# An antibody Fv against an AIG2-like protein

The starting design is an antibody Fv that sits across helices and loops of its target, a gamma-glutamylcyclotransferase AIG2-like domain-containing protein from Bacteroidota. All structures and binding changes here come from computation, not experiment.

Target: MKDLQSMPALIIYGSLAPGESNHSVMDSIKGEWQKAIIKGKLEEGGWGSSLGYHGFILMPKDQAETINCYVLFSDDLTANWDYLDEFEGDGYTRIQTEYELENGEKGTGFIYALKQ

Starting design: VH: DVQLQESGPSLVKPSQTLSLTCSVTGDSLKPLIWSWIRKFPGNRLEYMGYVFPPNIAHYNPSLKSRISITRDTSKNQYYLDLNSVTTEDTATYYCANRQLHYWGQGTLVTVSA VL: DIVLTQSPATLSVTPGNSVSLSCRASQSIYKALHWYQQKSHESPRLLIKYNKELMSGIPSRFSGSGSGTDFTLSINSVETEDFGMYFCQQRIAARFTFGGGTKLEIK

Backbone model:
């Protein structure tokens, strides 16, 4: 029985998402995947760009674009932040931003954004 | 403090398998993604690949399925196997974390008859 | 693969003088360049990540500059402990590549 809003949340918009090339990195992290949107911008400059995955940047609301993503809700995230930080590497910073689920529910989750 | 130590034979004959072990000690268990790098004579560095949980590896395509990188978390050990070696595989071999912040001391492996 | 070309191959300097080491990429790598130092009989040590971020414990006489395809590592007032090899490494592609190195030696 899961209360998703009480769990740590990771917003995934790139190669770690279900069906994407690096999704197997998430195999050891149990949780619930939900489709969502976030507001921001995708830019070149991270290592994922060579694989076709641009990096997220926070933007003011009047400049932000809607980006499709997933949110992983998982109690396992707390023990795995060091692992995920190492996989994403020095070109990304783990920050928080607001997501909106398909059912309209909003929340805050962690996201790997391009280091500015 | 994180300490990495490579171990294995210093001499390997052509056509054999080069097998190395990386042992990790200290409070080093935070990095879970470990890689192998080698430095050839003449100072050329080559990133060979990395392994992450549970035992999934990504390899430099130039090594053409000759390479295997595996892990044993119960021993805090990470392994490199390079099959069918030639004299061109003579190099100093390093283990490191994926981000290359922590490096072992390196071990010279010579491939010769 | 992204090719990194370091120049010069060898740089002789008297301690106290300043030097600049060049790294050129075959295509834009934005700011995704790391600099490593390797002294004789030691493992590489990360000096600067992402062109300009000095690692903890690295003296402020080291600095990075440039972007895109042309990068420079600067060492102001070289000290005797600075002699050794310097490598650049790109982090924009999934397969990391390194430059061929610059040997910094005493004049």
């Amino acid at each position: 029985m899961k209360d998703l809003q009480s769990m740590p949340a990771l917003i995934i918009y790139g190669s770690l998402a279900p069906g994407e090339s690096n999704h197997s990195v998430m195999d050891s992290i149990k949780g619930e995947w939900q489709k969502a949107i976030i507001k921001g911008k995708l830019e070149e400059g991270g290592w994922g760009s060579s694989l076709g995955y641009h990096g997220f940047i926070l933007m003011p609301k009047d400049q932000a674009e809607t980006i499709n993503c997933y949110v992983l809700f998982s109690d396992d995230l707390t023990a795995n932040w060091d692992y995920l930080d190492e996989f994403e590497g020095d070109g990304y910073t783990r920050i928080q931003t607001e997501y909106e689920l398909e059912n309209g529910e909003k929340g805050t989750g962690f996201i790997y954004a391009l280091k500015q | 403090d994180v300490q990495l130590q490579e171990s294995g034979p210093s001499l390997v004959k052509p056509s054999q398998t080069l097998s190395l072990t990386c042992s990790v000690t200290g409070d080093s268990l935070k990095p879970l993604i470990w890689s192998w790098i080698r430095k050839f004579p003449g100072n050329r560095l080559e990133y060979m690949g990395y392994v992450f949980p549970p035992n999934i590896a990504h390899y430099n395509p130039s090594l053409k399925s000759r390479i295997s990188i595996t892990r044993d978390t119960s021993k805090n050990q990470y392994y490199l196997d390079l099959n069918s070696v030639t004299t061109e595989d003579t190099a100093t071999y390093y283990c490191a974390n994926r981000q290359l912040h922590y490096w072992g001391q390196g071990t010279l492996v010579t491939v010769s008859a | 693969d992204i090719v990194l070309t370091q120049s010069p191959a060898t740089l002789s300097v008297t301690p106290g003088n300043s030097v600049s080491l060049s790294c050129r990429a075959s295509q834009s790598i934005y700011k995704a360049l790391h600099w490593y130092q390797q002294k004789s009989h030691e493992s590489p040590r990360l000096l600067i990540k992402y062109n300009k971020e000095l690692m903890s414990g690295i003296p402020s006489r080291f600095s990075g500059s440039g972007s895109g395809t042309d990068f420079t590592l600067s060492i102001n007032s070289v000290e005797t402990e600075d002699f050794g090899m310097y490598f650049c490494q790109q982090r924009i592609a999934a397969r990391f590549t390194f430059g061929g190195g610059t040997k910094l030696e005493i004049k």

Binder residues are marked HC (heavy chain) or LC (light chain) and numbered sequentially along each; unmarked residues are the target's. The heavy chain covers helical Tyr83, Glu86 and Phe87. The light chain meets the stretch from Glu44 to Leu51 and forms salt bridges with Asp90 and Lys115. Each step modifies the template, the best design so far.

## Step 1

With LC K31Q, Y50F, I92F and A94V, computed binding goes down. No reliable pose emerges to explain it, though LC Phe50 lacks the hydroxyl that probably bonded to the Gly91 backbone.

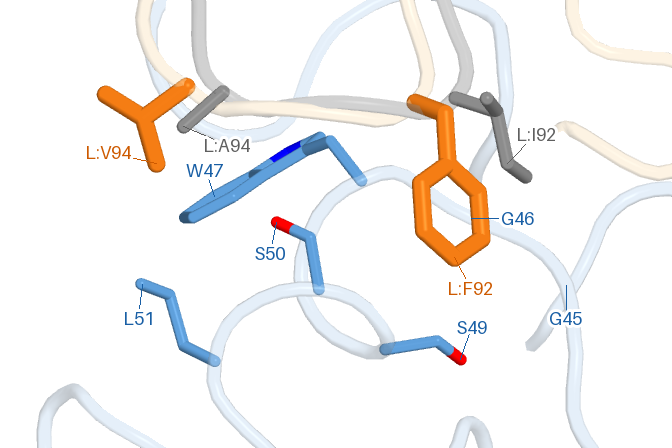
LC I92F and A94V near Gly45, Trp47 and Leu51, with old side chains gray, new ones orange and target residues blue. These views use one predicted model apiece and draw its polar contacts as dashes; the text counts only contacts that most of the models share.

## Step 2

HC R98I with LC E53V is expected to reduce affinity sharply. The pose is uncertain, but these hydrophobic side chains cannot reproduce the arginine's hydrogen bond to the Phe87 backbone or the glutamate's salt bridge with Lys115.

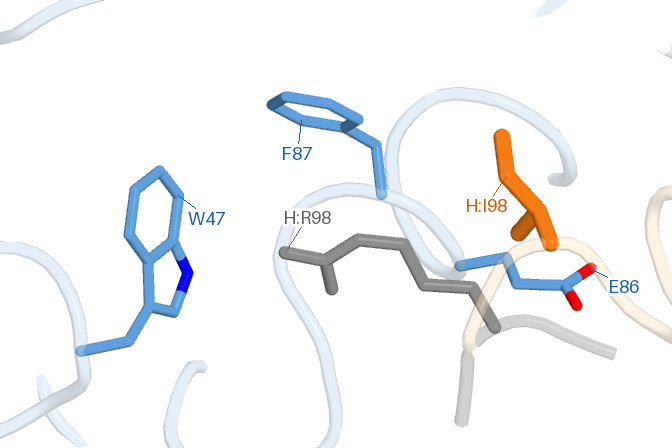
HC R98I beside Trp47, Glu86 and Phe87.

## Step 3

HC F52L and LC I92S send computed binding up and enter the template. HC Leu52 keeps Val25 but gives up Tyr83, while LC Ser92 only grazes the target where isoleucine lay against Gly45 and Gly46. HC Gln99 gains a hydrogen bond to Glu86 as HC Leu32 loses its own, so the contacts offer no clear cause.

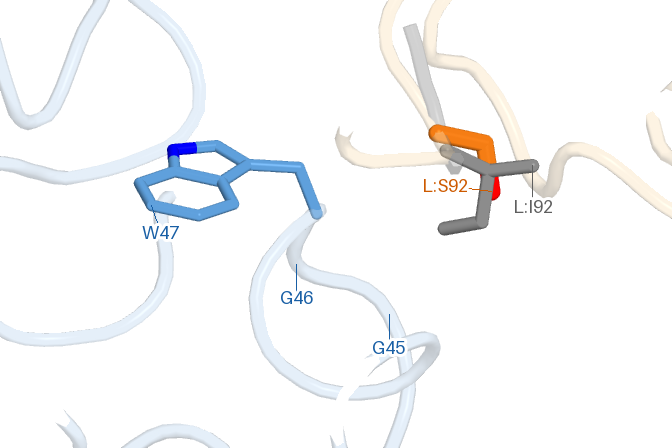
LC I92S beside Gly45, Gly46 and Trp47.

## Step 4

After HC I33L, L52G and P53V with LC Y30S, computed binding falls steeply. The Fv cannot be placed reliably. Glycine removes the side chain that covered Val25, and the other HC swaps may disturb packing around Tyr83.

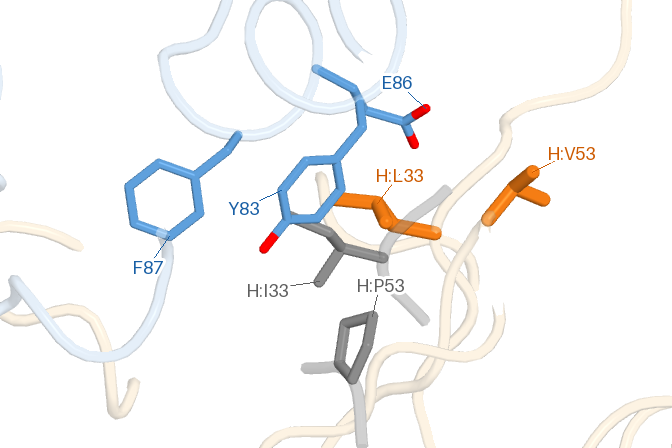
HC I33L and P53V near Tyr83, Glu86 and Phe87.

## Step 5

Combining HC N97F and R98G with LC Y30F and Y50F is expected to reduce affinity greatly. No dependable structure results, but the swaps strip polar groups from residues that bonded to Glu86, Phe87 and Glu44, a plausible cost.

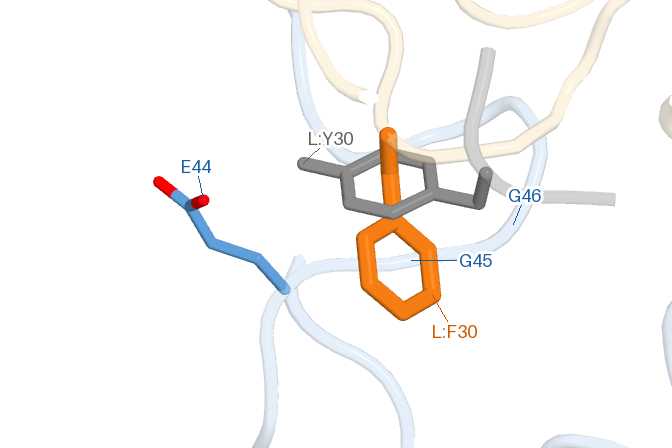
LC Y30F beside Glu44, Gly45 and Gly46.

## Step 6

LC A93G alone lowers computed binding. Alanine merely brushed Trp47 and Ser50, and glycine brushes only Ser50. Elsewhere, light-chain hydrogen bonds to Glu44 and Gln116 and the Lys115 salt bridge vanish, perhaps outweighing some new packing.

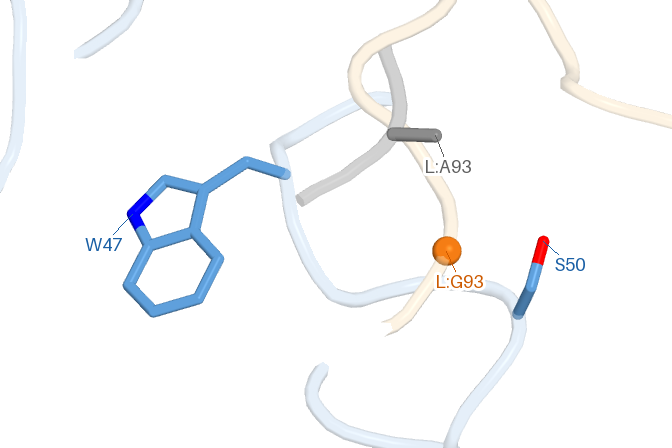
LC A93G beside Trp47 and Ser50.

## Step 7

HC P53K, P54N and I56N with LC Y30S are expected to enhance affinity, and all carry forward. HC Lys53 retains proline's contact with Tyr83, reaches Ser28 and hydrogen-bonds to Asn80, while HC Asn54 bonds to the Ser24 backbone. These polar additions apparently outweigh the bonds lost between LC Tyr30 and Glu44 and between HC His101 and Asp90.

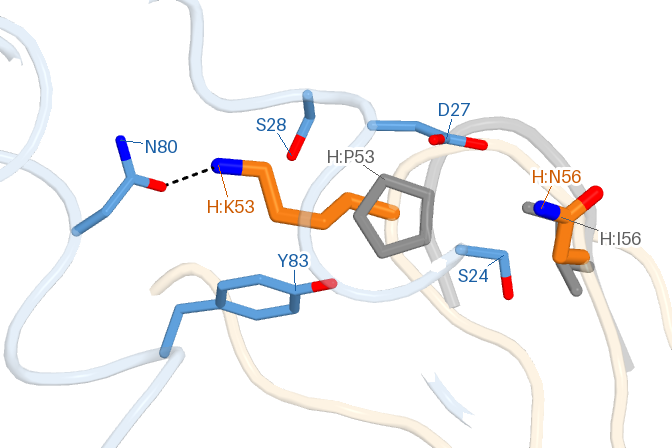
HC P53K and I56N among Ser24, Asp27, Asn80 and Tyr83.

## Step 8

With HC H58N and R98F plus LC A93G and A94F, computed binding drops. The Fv shifts, and LC Phe94 abandons alanine's hold on Trp47, Ser50 and Leu51, possibly because of its bulk. HC Phe98 still meets Phe87 but lacks arginine's hydrogen bonds.

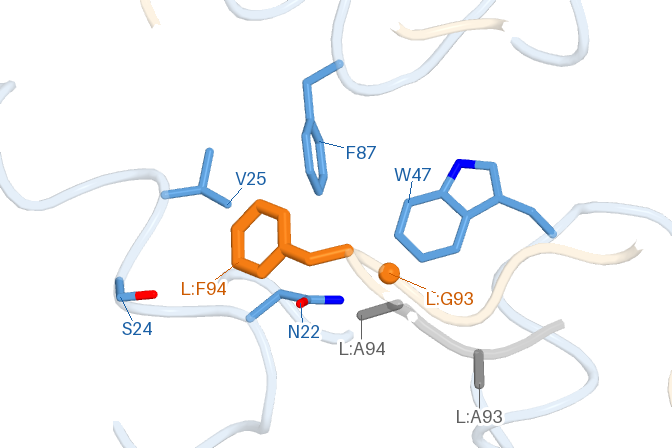
LC A94F and A93G near Asn22, Ser24 and Trp47, with the old binder overlaid on the new pose.

## Step 9

HC L29S and LC A94N bring computed binding far down. LC Asn94 keeps Trp47 but loses alanine's Leu51 packing and backbone bond to Ser50. Neither residue at HC position 29 steadily touches the target, so any effect there is probably indirect.

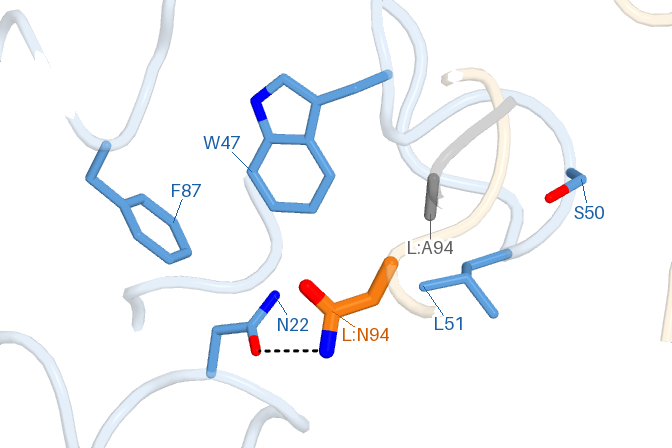
LC A94N near Trp47, Ser50 and Leu51.

## Step 10

Pairing LC A93G with A94N is expected to reduce affinity. LC Asn94 bonds to Asn22 and keeps Leu51, but relinquishes Trp47 and Ser50. HC Asn97, Arg98 and Gln99 also lose contacts with Glu86, which may contribute.

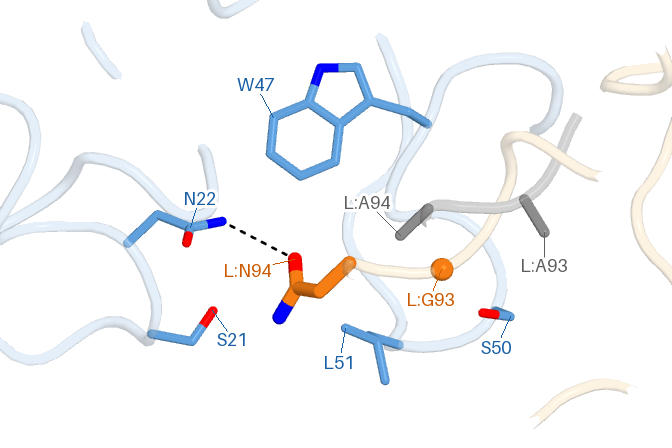
LC A94N and A93G near Asn22, Trp47 and Leu51.

## Step 11

When HC L29S, L32H and R98F accompany LC A94N, computed binding goes up, giving a new template. HC His32 lies against Asp82 and Tyr83, and its backbone and that of HC Ile33 bond to Glu86. HC Phe98 rests on Glu86 and Phe87, and HC Leu52 reaches Tyr83 and Phe87.

This fit along the helix seems to offset lost hydrogen bonds, including arginine's. Only HC L32H has not appeared in a losing combination, but no variant isolates it.

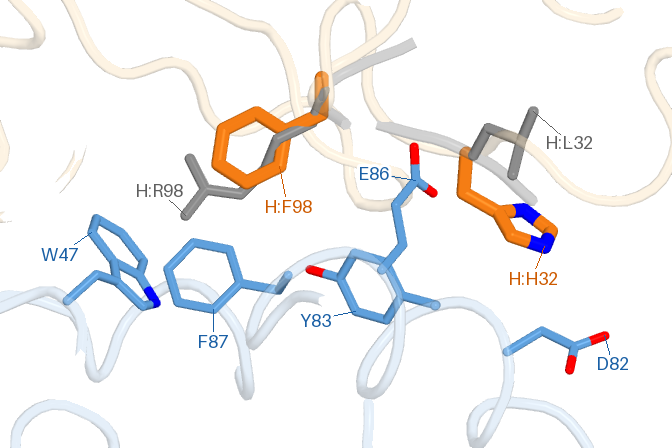
HC R98F and L32H along Asp82, Tyr83, Glu86 and Phe87.

## Step 12

LC A93G, tried alone again, is expected to enhance affinity and joins the template. Where alanine made only glancing contact, glycine's backbone hydrogen-bonds to Ser50 and the Trp47 backbone. LC Arg91 also gains Trp47 packing and a bond to the Phe87 backbone. Glycine permits backbone shapes that alanine disfavors; the contrast with step 6 suggests that this freedom pays only in suitable surroundings.

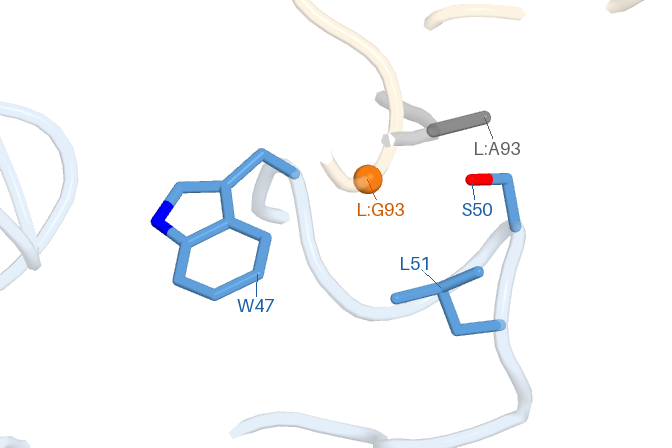
LC A93G beside Trp47, Ser50 and Leu51.

## Step 13

HC N56S with LC R91I, G93Y and N94Y drives computed binding sharply down. The shorter HC Ser56 loses the bonds to Ser24 and Asp27, and LC Ile91 loses the bond to Phe87. Both tyrosines lean on Leu51, apparently poor compensation for these losses and the missing Asn22 bond.

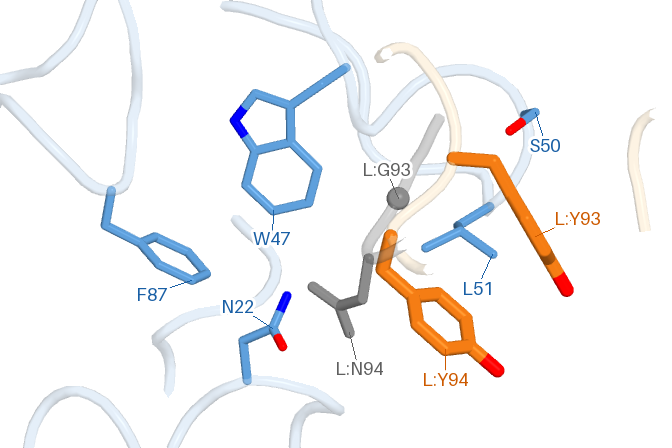
LC G93Y and N94Y near Asn22, Trp47 and Leu51.

## Step 14

HC Y50E, K53R, N56D and F98V are expected to reduce affinity substantially. Removing the aromatic rings at HC positions 50 and 98 ends their packing against Phe87. HC Asp56 loses the bond to Asp27, which may repel it, while HC Arg53 trades Ala79 for Ser28.

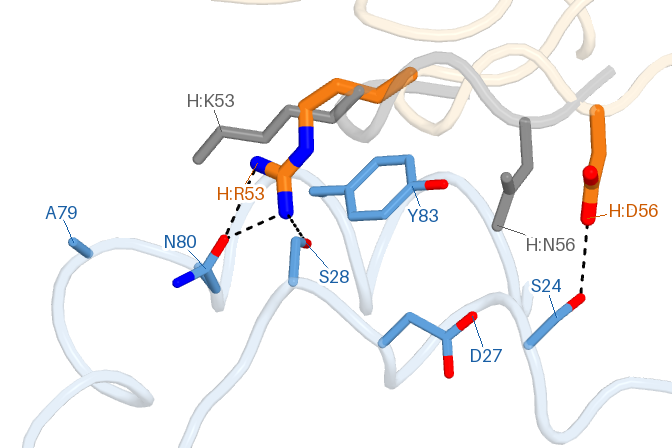
HC K53R and N56D among Asp27, Ser28, Ala79 and Asn80.

## Step 15

With HC L52D and N56Y plus LC Y50W and N94K, computed binding goes far down. HC Asp52 bonds to Tyr83 but leaves Val25 and Phe87, a hydrophobic patch probably ill suited to charge. The replaced asparagines' bonds to Asn22, Ser24 and Asp27 disappear, and LC Lys94 takes over the contacts of LC Arg91.

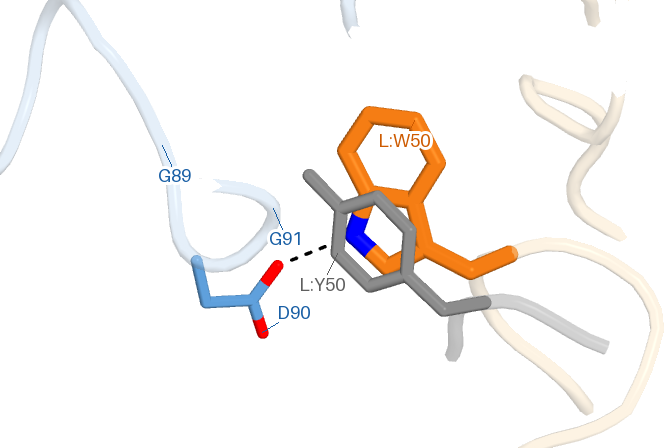
LC Y50W beside Gly89, Asp90 and Gly91.

## Step 16

For HC I33M with LC R91W, a large reduction in affinity is expected. Methionine keeps isoleucine's packing partners but loses the backbone bond to Glu86; tryptophan touches Phe87 without bonding to it. HC Leu52 also loses Tyr83 and Phe87, suggesting that the new shapes disrupt a close fit.

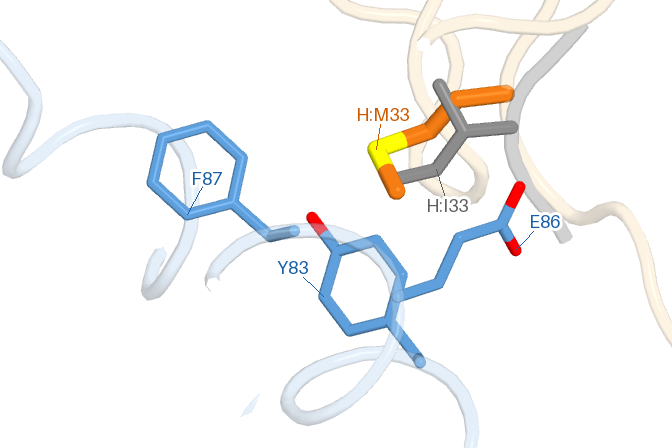
HC I33M against Tyr83, Glu86 and Phe87.

## Step 17

HC I33W with LC Y50Q, S92D and G93D cuts computed binding severely. Without a trustworthy pose, explanations are tentative: tryptophan may crowd the helix, and the aspartates may upset the hydrogen bonds to Trp47 and Ser50.

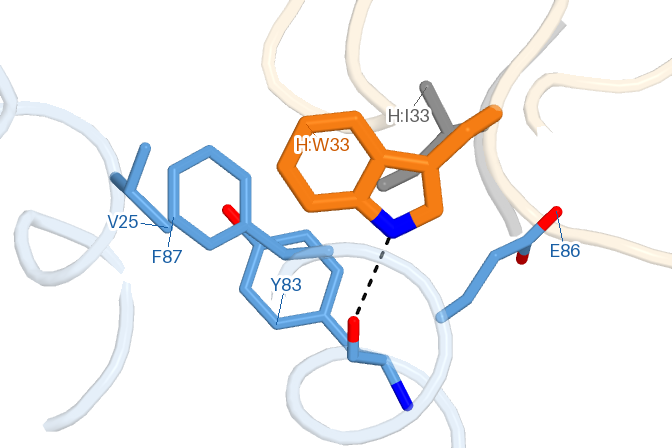
HC I33W near Val25, Tyr83, Glu86 and Phe87.

## The resulting design

The best design is the template from step 12, with computed binding far above the start and a confidently modelled interface. It carries HC L29S, L32H, F52L, P53K, P54N, I56N and R98F, with LC Y30S, I92S, A93G and A94N.

Final design: VH: DVQLQESGPSLVKPSQTLSLTCSVTGDSSKPHIWSWIRKFPGNRLEYMGYVLKNNNAHYNPSLKSRISITRDTSKNQYYLDLNSVTTEDTATYYCANFQLHYWGQGTLVTVSA VL: DIVLTQSPATLSVTPGNSVSLSCRASQSISKALHWYQQKSHESPRLLIKYNKELMSGIPSRFSGSGSGTDFTLSINSVETEDFGMYFCQQRSGNRFTFGGGTKLEIK

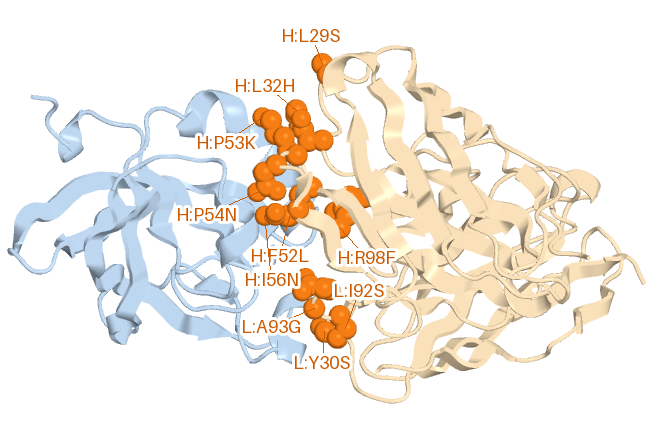
The whole final complex, with the target pale blue, the binder pale orange and side chains that differ from the start as orange spheres.

## What this target wants

The predictions favor close hydrophobic packing over Val25, Tyr83 and Phe87, supplied by aliphatic HC Ile33 and Leu52 and aromatic HC Tyr50 and Phe98. Alongside, the backbones of HC His32 and Ile33 hold Glu86.

Around this core they favor polar partners: HC Lys53 for Ala79 and Asn80, HC Asn54 and Asn56 for the Ser24 to Asp27 stretch, and LC Asn94 for Asn22. HC Lys30 and LC Lys49 complement Asp82 and Asp90, while LC Tyr50 and Arg91 bond to the backbones of Gly91 and Phe87. Small LC Ser92 and Gly93 suit the surface at Trp47 and Ser50, although glycine helps only after the step 11 swaps.

The predictions disfavor combinations that put acidic groups in the core, reshape HC Ile33, replace LC Arg91 or add aromatic bulk at LC positions 92 to 94. Because most swaps arrive in groups, these individual preferences remain inferences.